Client: How does a small helical binder grip a surface where greasy side chains sit among charges, hydroxyls and exposed loop backbone? That is the problem posed by the transcription elongation factor GreA.

The target sequence is: MPNKEEKIYLTADSFKQYQERLQYLQEVLRPQVIEEIKEARNQGDLSENAEYDAARDKQATIENEITEIQHILDNYEIIKTQTNRQVSVVRIGSNVSVVSLKDDTVINFQIVGALDTDPFNGKISNTSPLAKAVIGRKAGEVVEVEAPNKYQVKIVHVG

The starting 63-residue minibinder is: NLYIIQLFLEDISSYMEQMKEIMKEGGGSDPEARRELRKLMMEFNILMFKFKEALKRMAREAQ

Consultant: It has to cover nonpolar groups without stranding polar ones away from water. All the structures and binding effects here are computed, and none is measured. The starting binder has no reliable predicted placement on GreA. Each design is compared with the parent sequence, the best one so far.

Client: Does Tyr15 to Lys make this a weaker binder?

Consultant: No, it is predicted to be much stronger, and it becomes the parent sequence. The binder now takes a definite position, with Lys15, in its first helix, hydrogen-bonding to both the backbone and side chain of target Thr127. A flexible amine plausibly reaches those oxygens more easily than a rigid phenol.

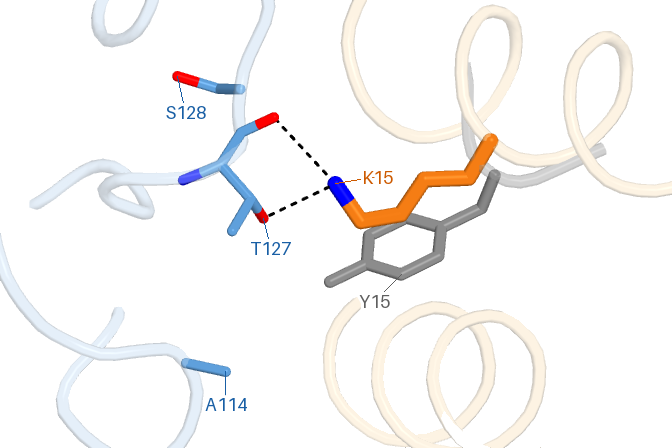
Tyr15 to Lys beside target Ala114, Thr127 and Ser128, with the old side chain gray, the new one orange and target residues blue. In every panel, a dashed line is a polar contact in that particular model; the text follows the consensus of the predictions, so the two can differ.

Client: Does Leu7 to Phe do anything to binding?

Consultant: Yes, it weakens predicted binding. This first-helix leucine rests against target Ile124 and Leu130. The ring keeps Leu130 but trades Ile124 for target Ile107 and Tyr151, while binder Lys15 and Lys50 each lose a hydrogen bond to target backbone. The added bulk may nudge the binder out of place.

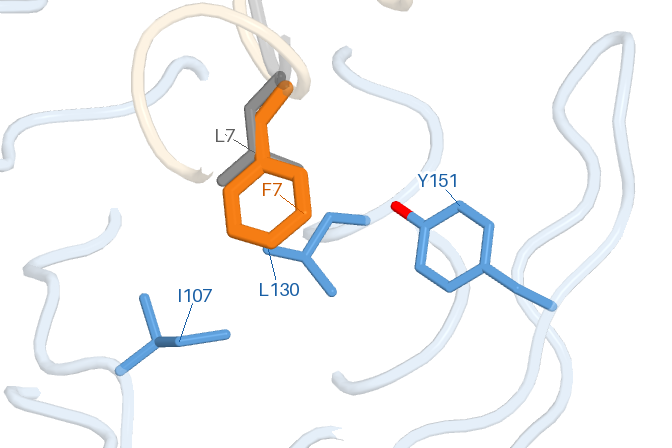
Leu7 to Phe near target Ile107, Leu130 and Tyr151, with the old binder overlaid on the new pose.

Client: Is the design with Glu10 to Val, Asp11 to Leu and Arg57 to Trp tighter or looser?

Consultant: Far looser, by prediction, with no dependable placement. In the parent, Glu10 hydrogen-bonds to target Tyr151, Asp11 meets target Ser128 and Pro129, and Arg57, in the second helix, lies against target Phe120. Any of the three mutations could contribute.

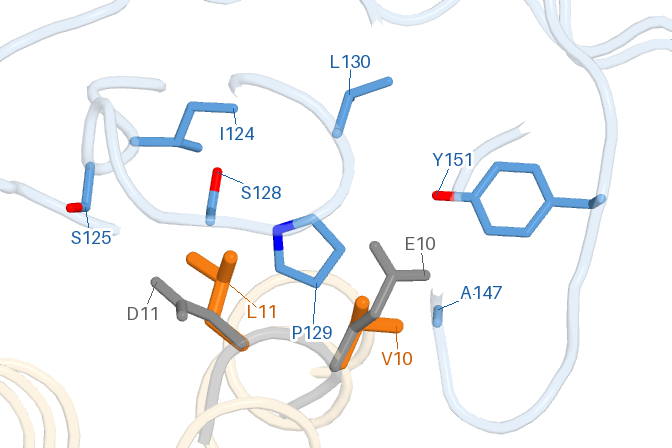
Glu10 to Val and Asp11 to Leu, overlaid on the parent pose near target Ser128, Pro129 and Tyr151.

Client: Does Leu7 to Ile improve affinity?

Consultant: No, computed affinity is steady, and leucine stays. Isoleucine keeps target Ile124 and Leu130 and adds Ile107. This nonpolar patch seems to accept an aliphatic chain of the same size more readily than a ring.

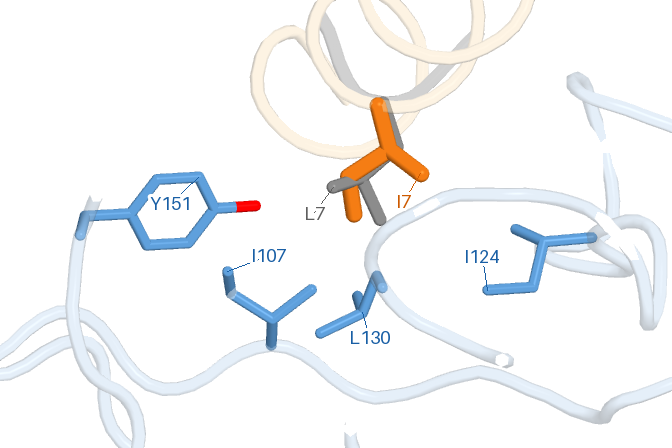
Leu7 to Ile among target Ile107, Ile124 and Leu130.

Client: What is the impact of Ser14 to Asn?

Consultant: Predicted binding strength decreases. Serine, in the first helix, sits against target Pro129; asparagine also reaches Pro148, but binder Lys50 loses its packing against target Thr117. A larger polar group may be awkward beside proline rings, which offer it no side-chain hydrogen bonds.

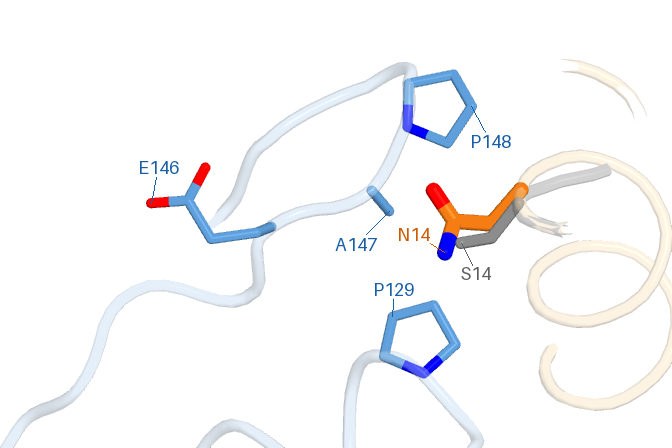
Ser14 to Asn beside target Pro129 and Pro148.

Client: Is Glu10 to Leu a gain or a loss?

Consultant: Seemingly a large loss in the prediction. Glutamate lies along target Pro129, Ala147 and Tyr151 and hydrogen-bonds to the tyrosine. Leucine only grazes target Pro129 and Pro148, so a greasy replacement apparently preserves neither the bond nor the fit.

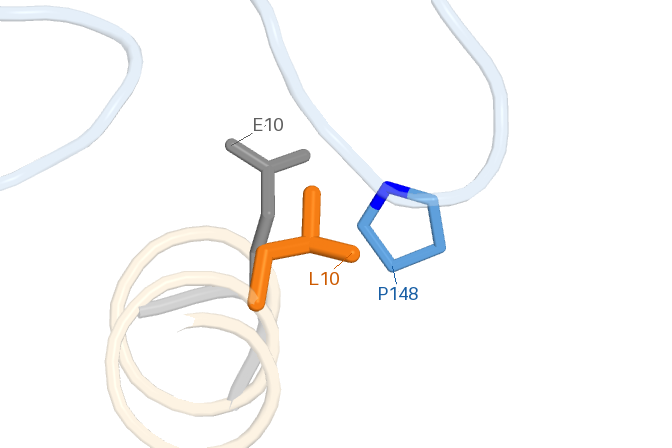
Glu10 to Leu near target Pro148, with the old binder overlaid on the new pose.

Client: Does Glu10 to Lys make the binder weaker?

Consultant: Yes, it is modelled as much weaker. Lysine still lies against target Tyr151, but the hydrogen bond and the contacts with target Pro129 and Ala147 go. A long polar chain seems insufficient; the tyrosine hydroxyl probably wants an acceptor.

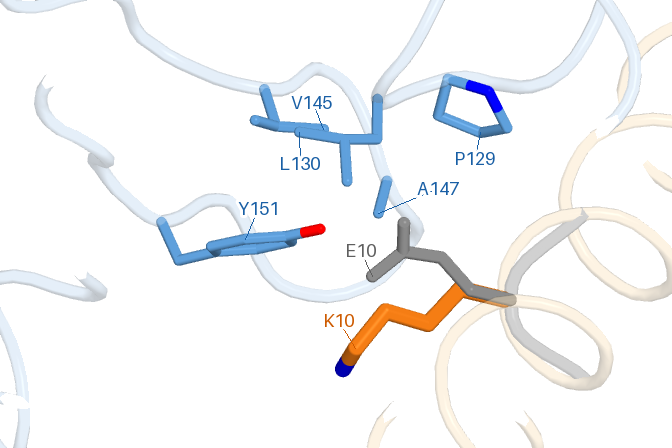
Glu10 to Lys near target Pro129, Ala147 and Tyr151.

Client: Does Ala54 to Ile affect binding at all?

Consultant: Yes, predicted binding weakens sharply. Alanine, in the second helix, meets target Pro119, and isoleucine adds Phe120. However, binder Phe8 loses target Asp118 and binder Glu10 loses target Pro129. The branched chain may act as a wedge where the proteins approach closely.

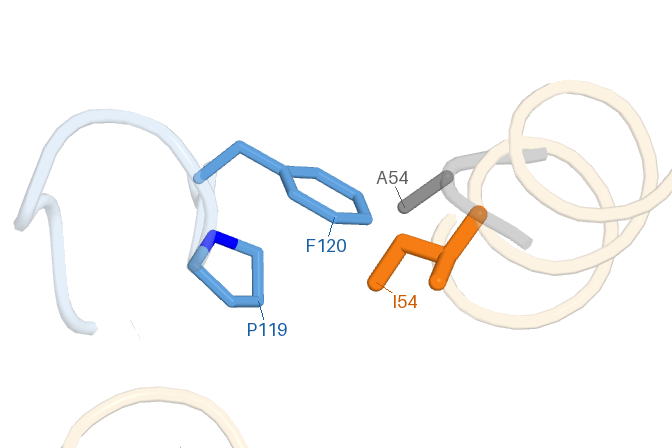
Ala54 to Ile beside target Pro119 and Phe120, with the old binder overlaid on the new pose.

Client: With Ile4 to Thr, Phe8 to Met and Glu43 to Arg, is binding tighter or looser?

Consultant: It is expected to be far looser, and no clear binding position emerges. In the parent's first helix, Ile4 covers target Pro119 and Gly122, and Phe8 spreads across the target loop from Thr117 to Ile124. Glu43, in the second helix, only skims the target. Lost nonpolar coverage is a plausible cause, but no mutation is isolated.

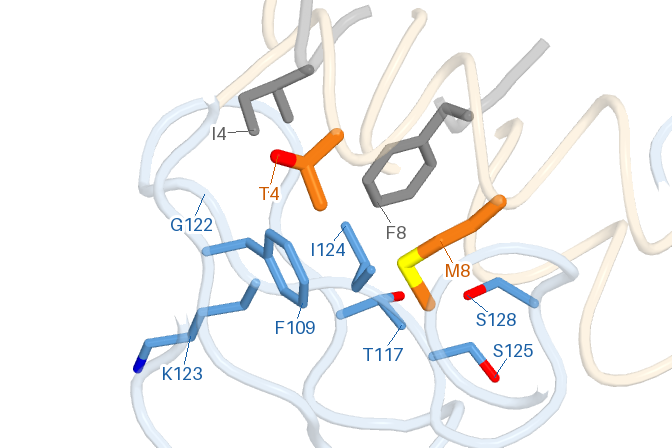
Ile4 to Thr and Phe8 to Met, overlaid on the parent pose near target Thr117, Gly122, Lys123 and Ile124.

Client: Do Glu10 to Trp, Gln18 to Glu and Met58 to Ala improve affinity?

Consultant: No, predicted affinity drops steeply, and the placement becomes uncertain. The design gives up Glu10's bond to target Tyr151 and Met58's contact with target Phe120; Gln18 only brushes target Lys132 in the parent. This fits the other Glu10 replacements, though the blame may be shared.

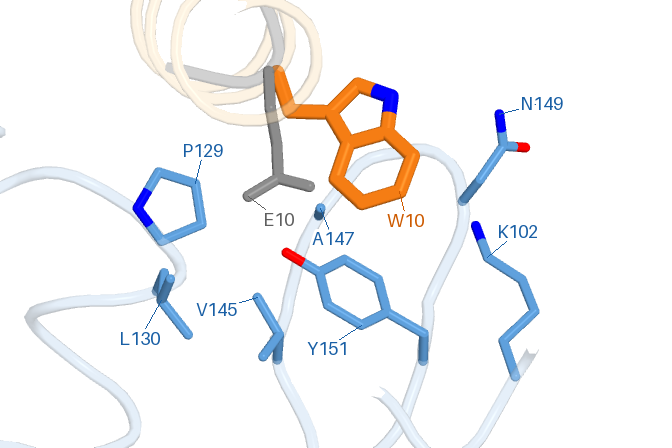
Glu10 to Trp, overlaid on the parent pose near target Pro129, Ala147 and Tyr151.

Client: How does Glu43 to His affect binding strength?

Consultant: Computed binding strength decreases. Both side chains merely graze target Ala114 and Thr127. Binder Glu10 loses target Pro129, but the local contacts offer no clear explanation.

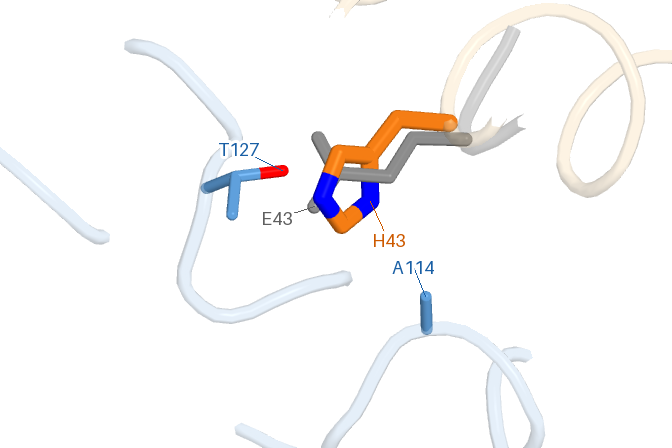
Glu43 to His near target Ala114 and Thr127.

Client: Are Glu43 to Ile, Arg57 to Glu and Glu61 to Met together a gain or a loss?

Consultant: Seemingly a loss, as modelled. Binder positions 57 and 61 no longer reliably reach target Phe120, and Ile43 only brushes target Thr127. Binder Lys15 and Lys50 also each lose a hydrogen bond, so the cost may be spread across the interface.

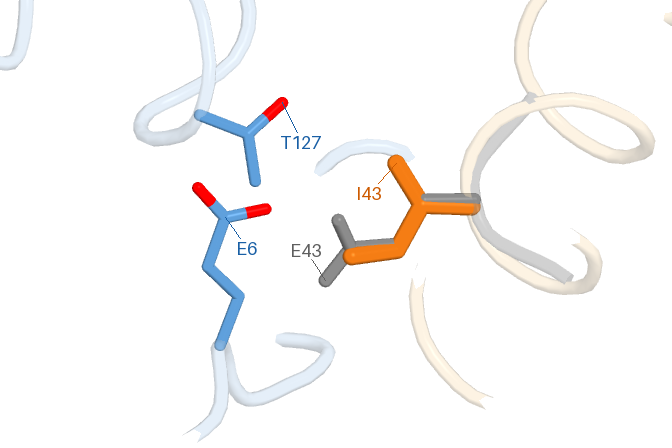
Glu43 to Ile near target Glu6 and Thr127, with the old binder overlaid on the new pose.

Client: Does Asp11 to Ser make a weaker binder?

Consultant: Yes, much weaker in the prediction, with no settled placement. Aspartate sits against target Ser128 and Pro129. Serine may lack the reach or the charge that suits this hydroxyl-rich stretch.

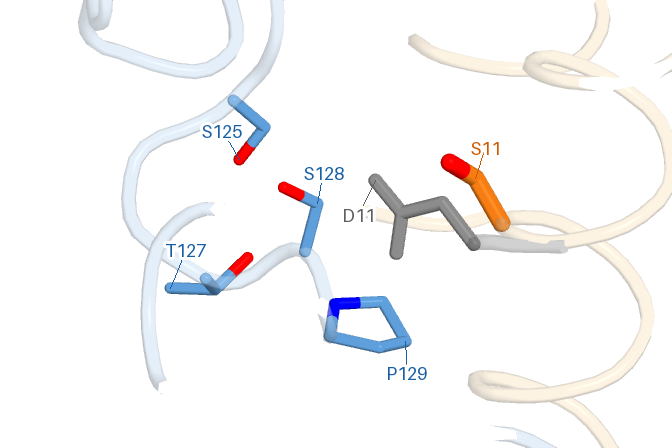
Asp11 to Ser, overlaid on the parent pose near target Ser125, Thr127, Ser128 and Pro129.

Client: Do Phe8 to Tyr, Asp11 to Glu and Lys39 to Tyr do anything to binding?

Consultant: Yes, they strengthen predicted binding, and all three join Lys15 in the parent sequence. The binder shifts. Tyr8 keeps target Pro119, exchanges other packing for target Phe120, and hydrogen-bonds to target Asp118 and the Phe120 backbone. The longer Glu11 hydrogen-bonds to target Thr117 and Ser125. In the second helix, Tyr39 lies against target Ile8 and His71, whereas lysine has no lasting contact. Each looks useful, but the credit cannot be divided.

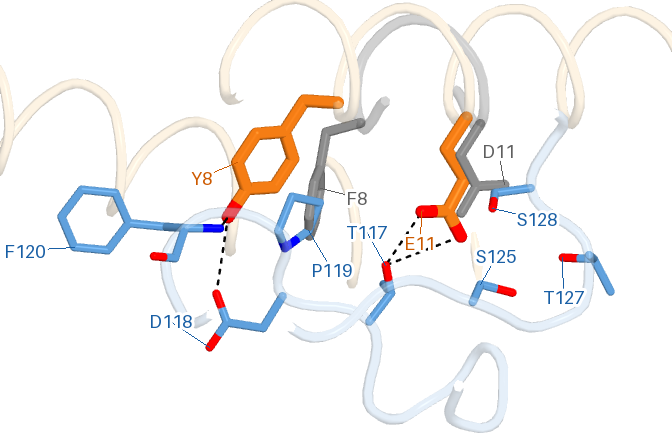
Phe8 to Tyr and Asp11 to Glu near target Thr117, Asp118, Phe120 and Ser125, with the old binder overlaid on the new pose.

Client: Relative to that parent, is Met42 to Phe tighter or looser?

Consultant: It is predicted to be tighter and is carried forward. The ring retains methionine's contacts with target Ile72 and Leu115 and adds Glu68, while binder Tyr39 also reaches target Ile72. A broad, rigid side chain probably fills this largely nonpolar patch better.

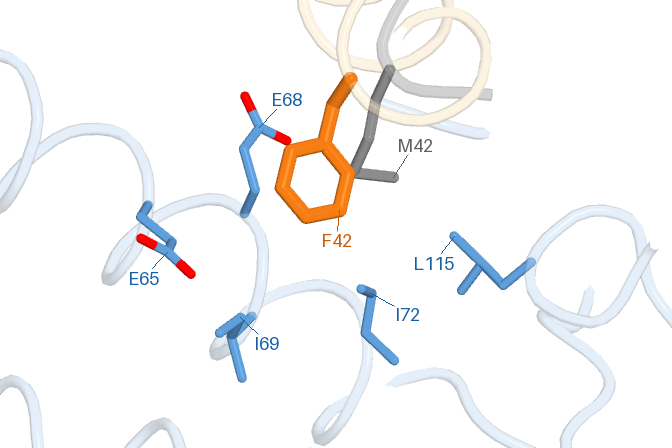
Met42 to Phe among target Glu68, Ile72 and Leu115.

Client: Does affinity improve with Glu36 to Arg, Glu43 to Val and Leu47 to Thr?

Consultant: No, modelled affinity holds steady, and the parent stays. Position 36 loses a faint contact with target Met1. Val43 keeps target Leu115 and adds Ala114, while Thr47 meets target Thr117 more lightly than leucine does. Gains and losses may cancel.

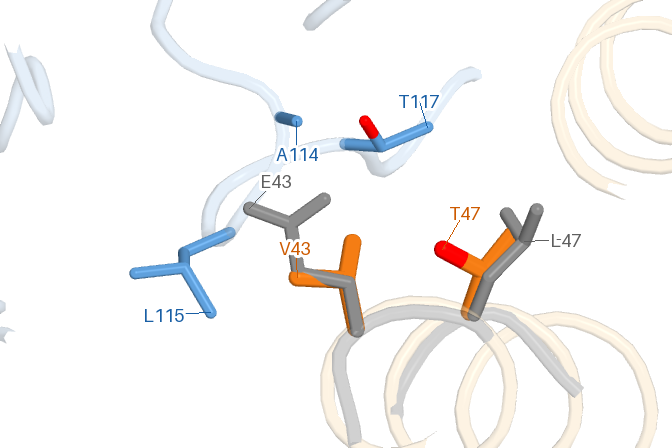
Glu43 to Val and Leu47 to Thr near target Ala114, Leu115 and Thr117.

Client: Identify the impact of Glu61 to Arg.

Consultant: Predicted binding strength is essentially unaffected, so glutamate remains. Arginine rests against target Phe120, which glutamate only skims, but extra contact near the binder's end seems to count for little.

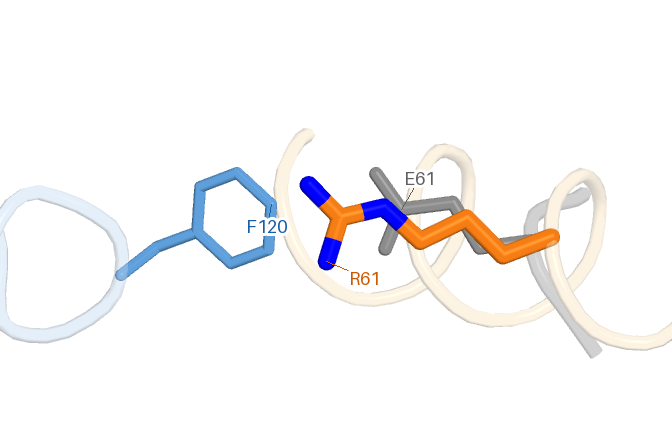
Glu61 to Arg beside target Phe120.

Client: Would you call Gln6 to Met a gain or a loss?

Consultant: Seemingly neither; it is a predicted wash and is not kept. Methionine lies against target Tyr151, which this first-helix glutamine hardly reaches in the current parent. Binder Glu11 switches its hydrogen bond from the side chain of target Ser125 to its backbone, with no evident net benefit.

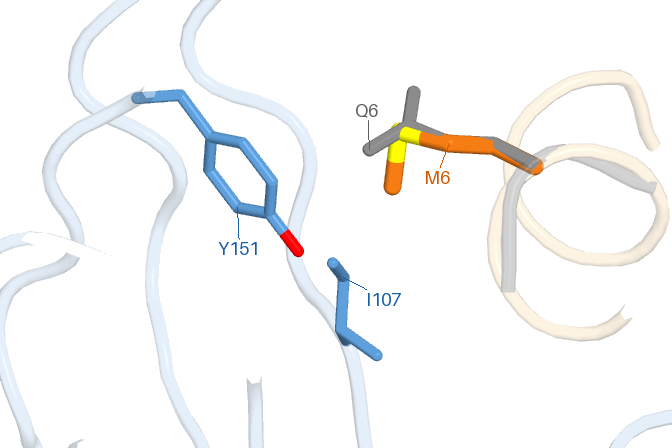
Gln6 to Met near target Ile107 and Tyr151.

Client: Do Arg38 to Trp, Lys50 to Gln and Glu61 to Trp make the binder weaker?

Consultant: Yes, it is predicted to be far weaker. Trp38 gains packing and a hydrogen bond with target Glu68, which arginine only brushes, and Trp61 makes no lasting contact. Gln50 loses lysine's hydrogen bonds to the backbone of target Leu115 and Thr117. A charged amine suits backbone carbonyls, so that loss is a likely contributor, though it is not isolated.

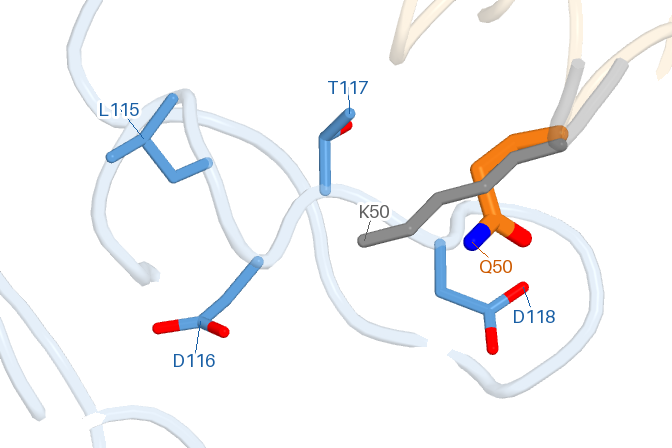
Lys50 to Gln beside target Leu115, Asp116, Thr117 and Asp118.

Client: Which design is best overall?

Consultant: The one combining Tyr15 to Lys, Phe8 to Tyr, Asp11 to Glu, Lys39 to Tyr and Met42 to Phe. It is predicted to bind far better than the start, with a confidently modelled interface.

Its sequence is: NLYIIQLYLEEISSKMEQMKEIMKEGGGSDPEARRELRYLMFEFNILMFKFKEALKRMAREAQ

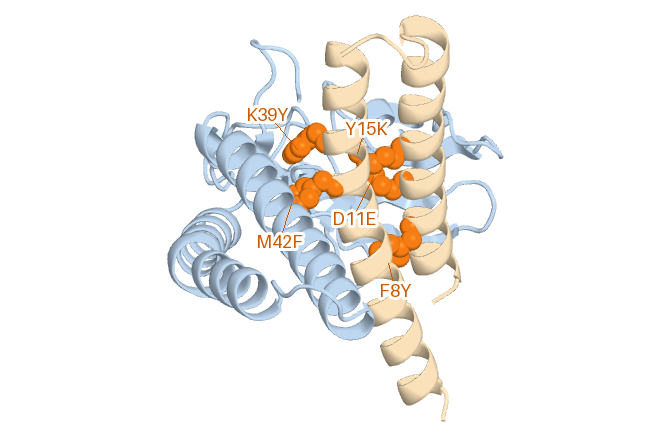
The final complex, with the target pale blue, the binder pale orange and side chains that differ from the start as orange spheres.

Client: What does this target want from a binder?

Consultant: On the first helix, the predictions favor well-placed polar groups: Glu10 for target Tyr151, an acid at position 11, with glutamate reaching target Ser125 and Thr127, and Tyr8 for target Asp118 and the Phe120 backbone. They also prefer lysine to tyrosine at 15, although it is not a main contact in the final complex. Nonpolar support comes from binder Tyr3 against target Thr105 and Ile107, and from aliphatic Ile4 and Leu7 against target Pro119.

On the second helix, they favor aromatic rings at 39 and 42 around target Ile72, Lys50 for the backbone of target Leu115 and Thr117, and a small Ala54 joining Arg57 and Met58 around target Phe120.

They disfavor replacing binder Glu10, removing the acid at 11, or adding bulk at 7, 14 or 54. Binder positions 6 and 61 tolerate some change, but added contact there brings no predicted gain.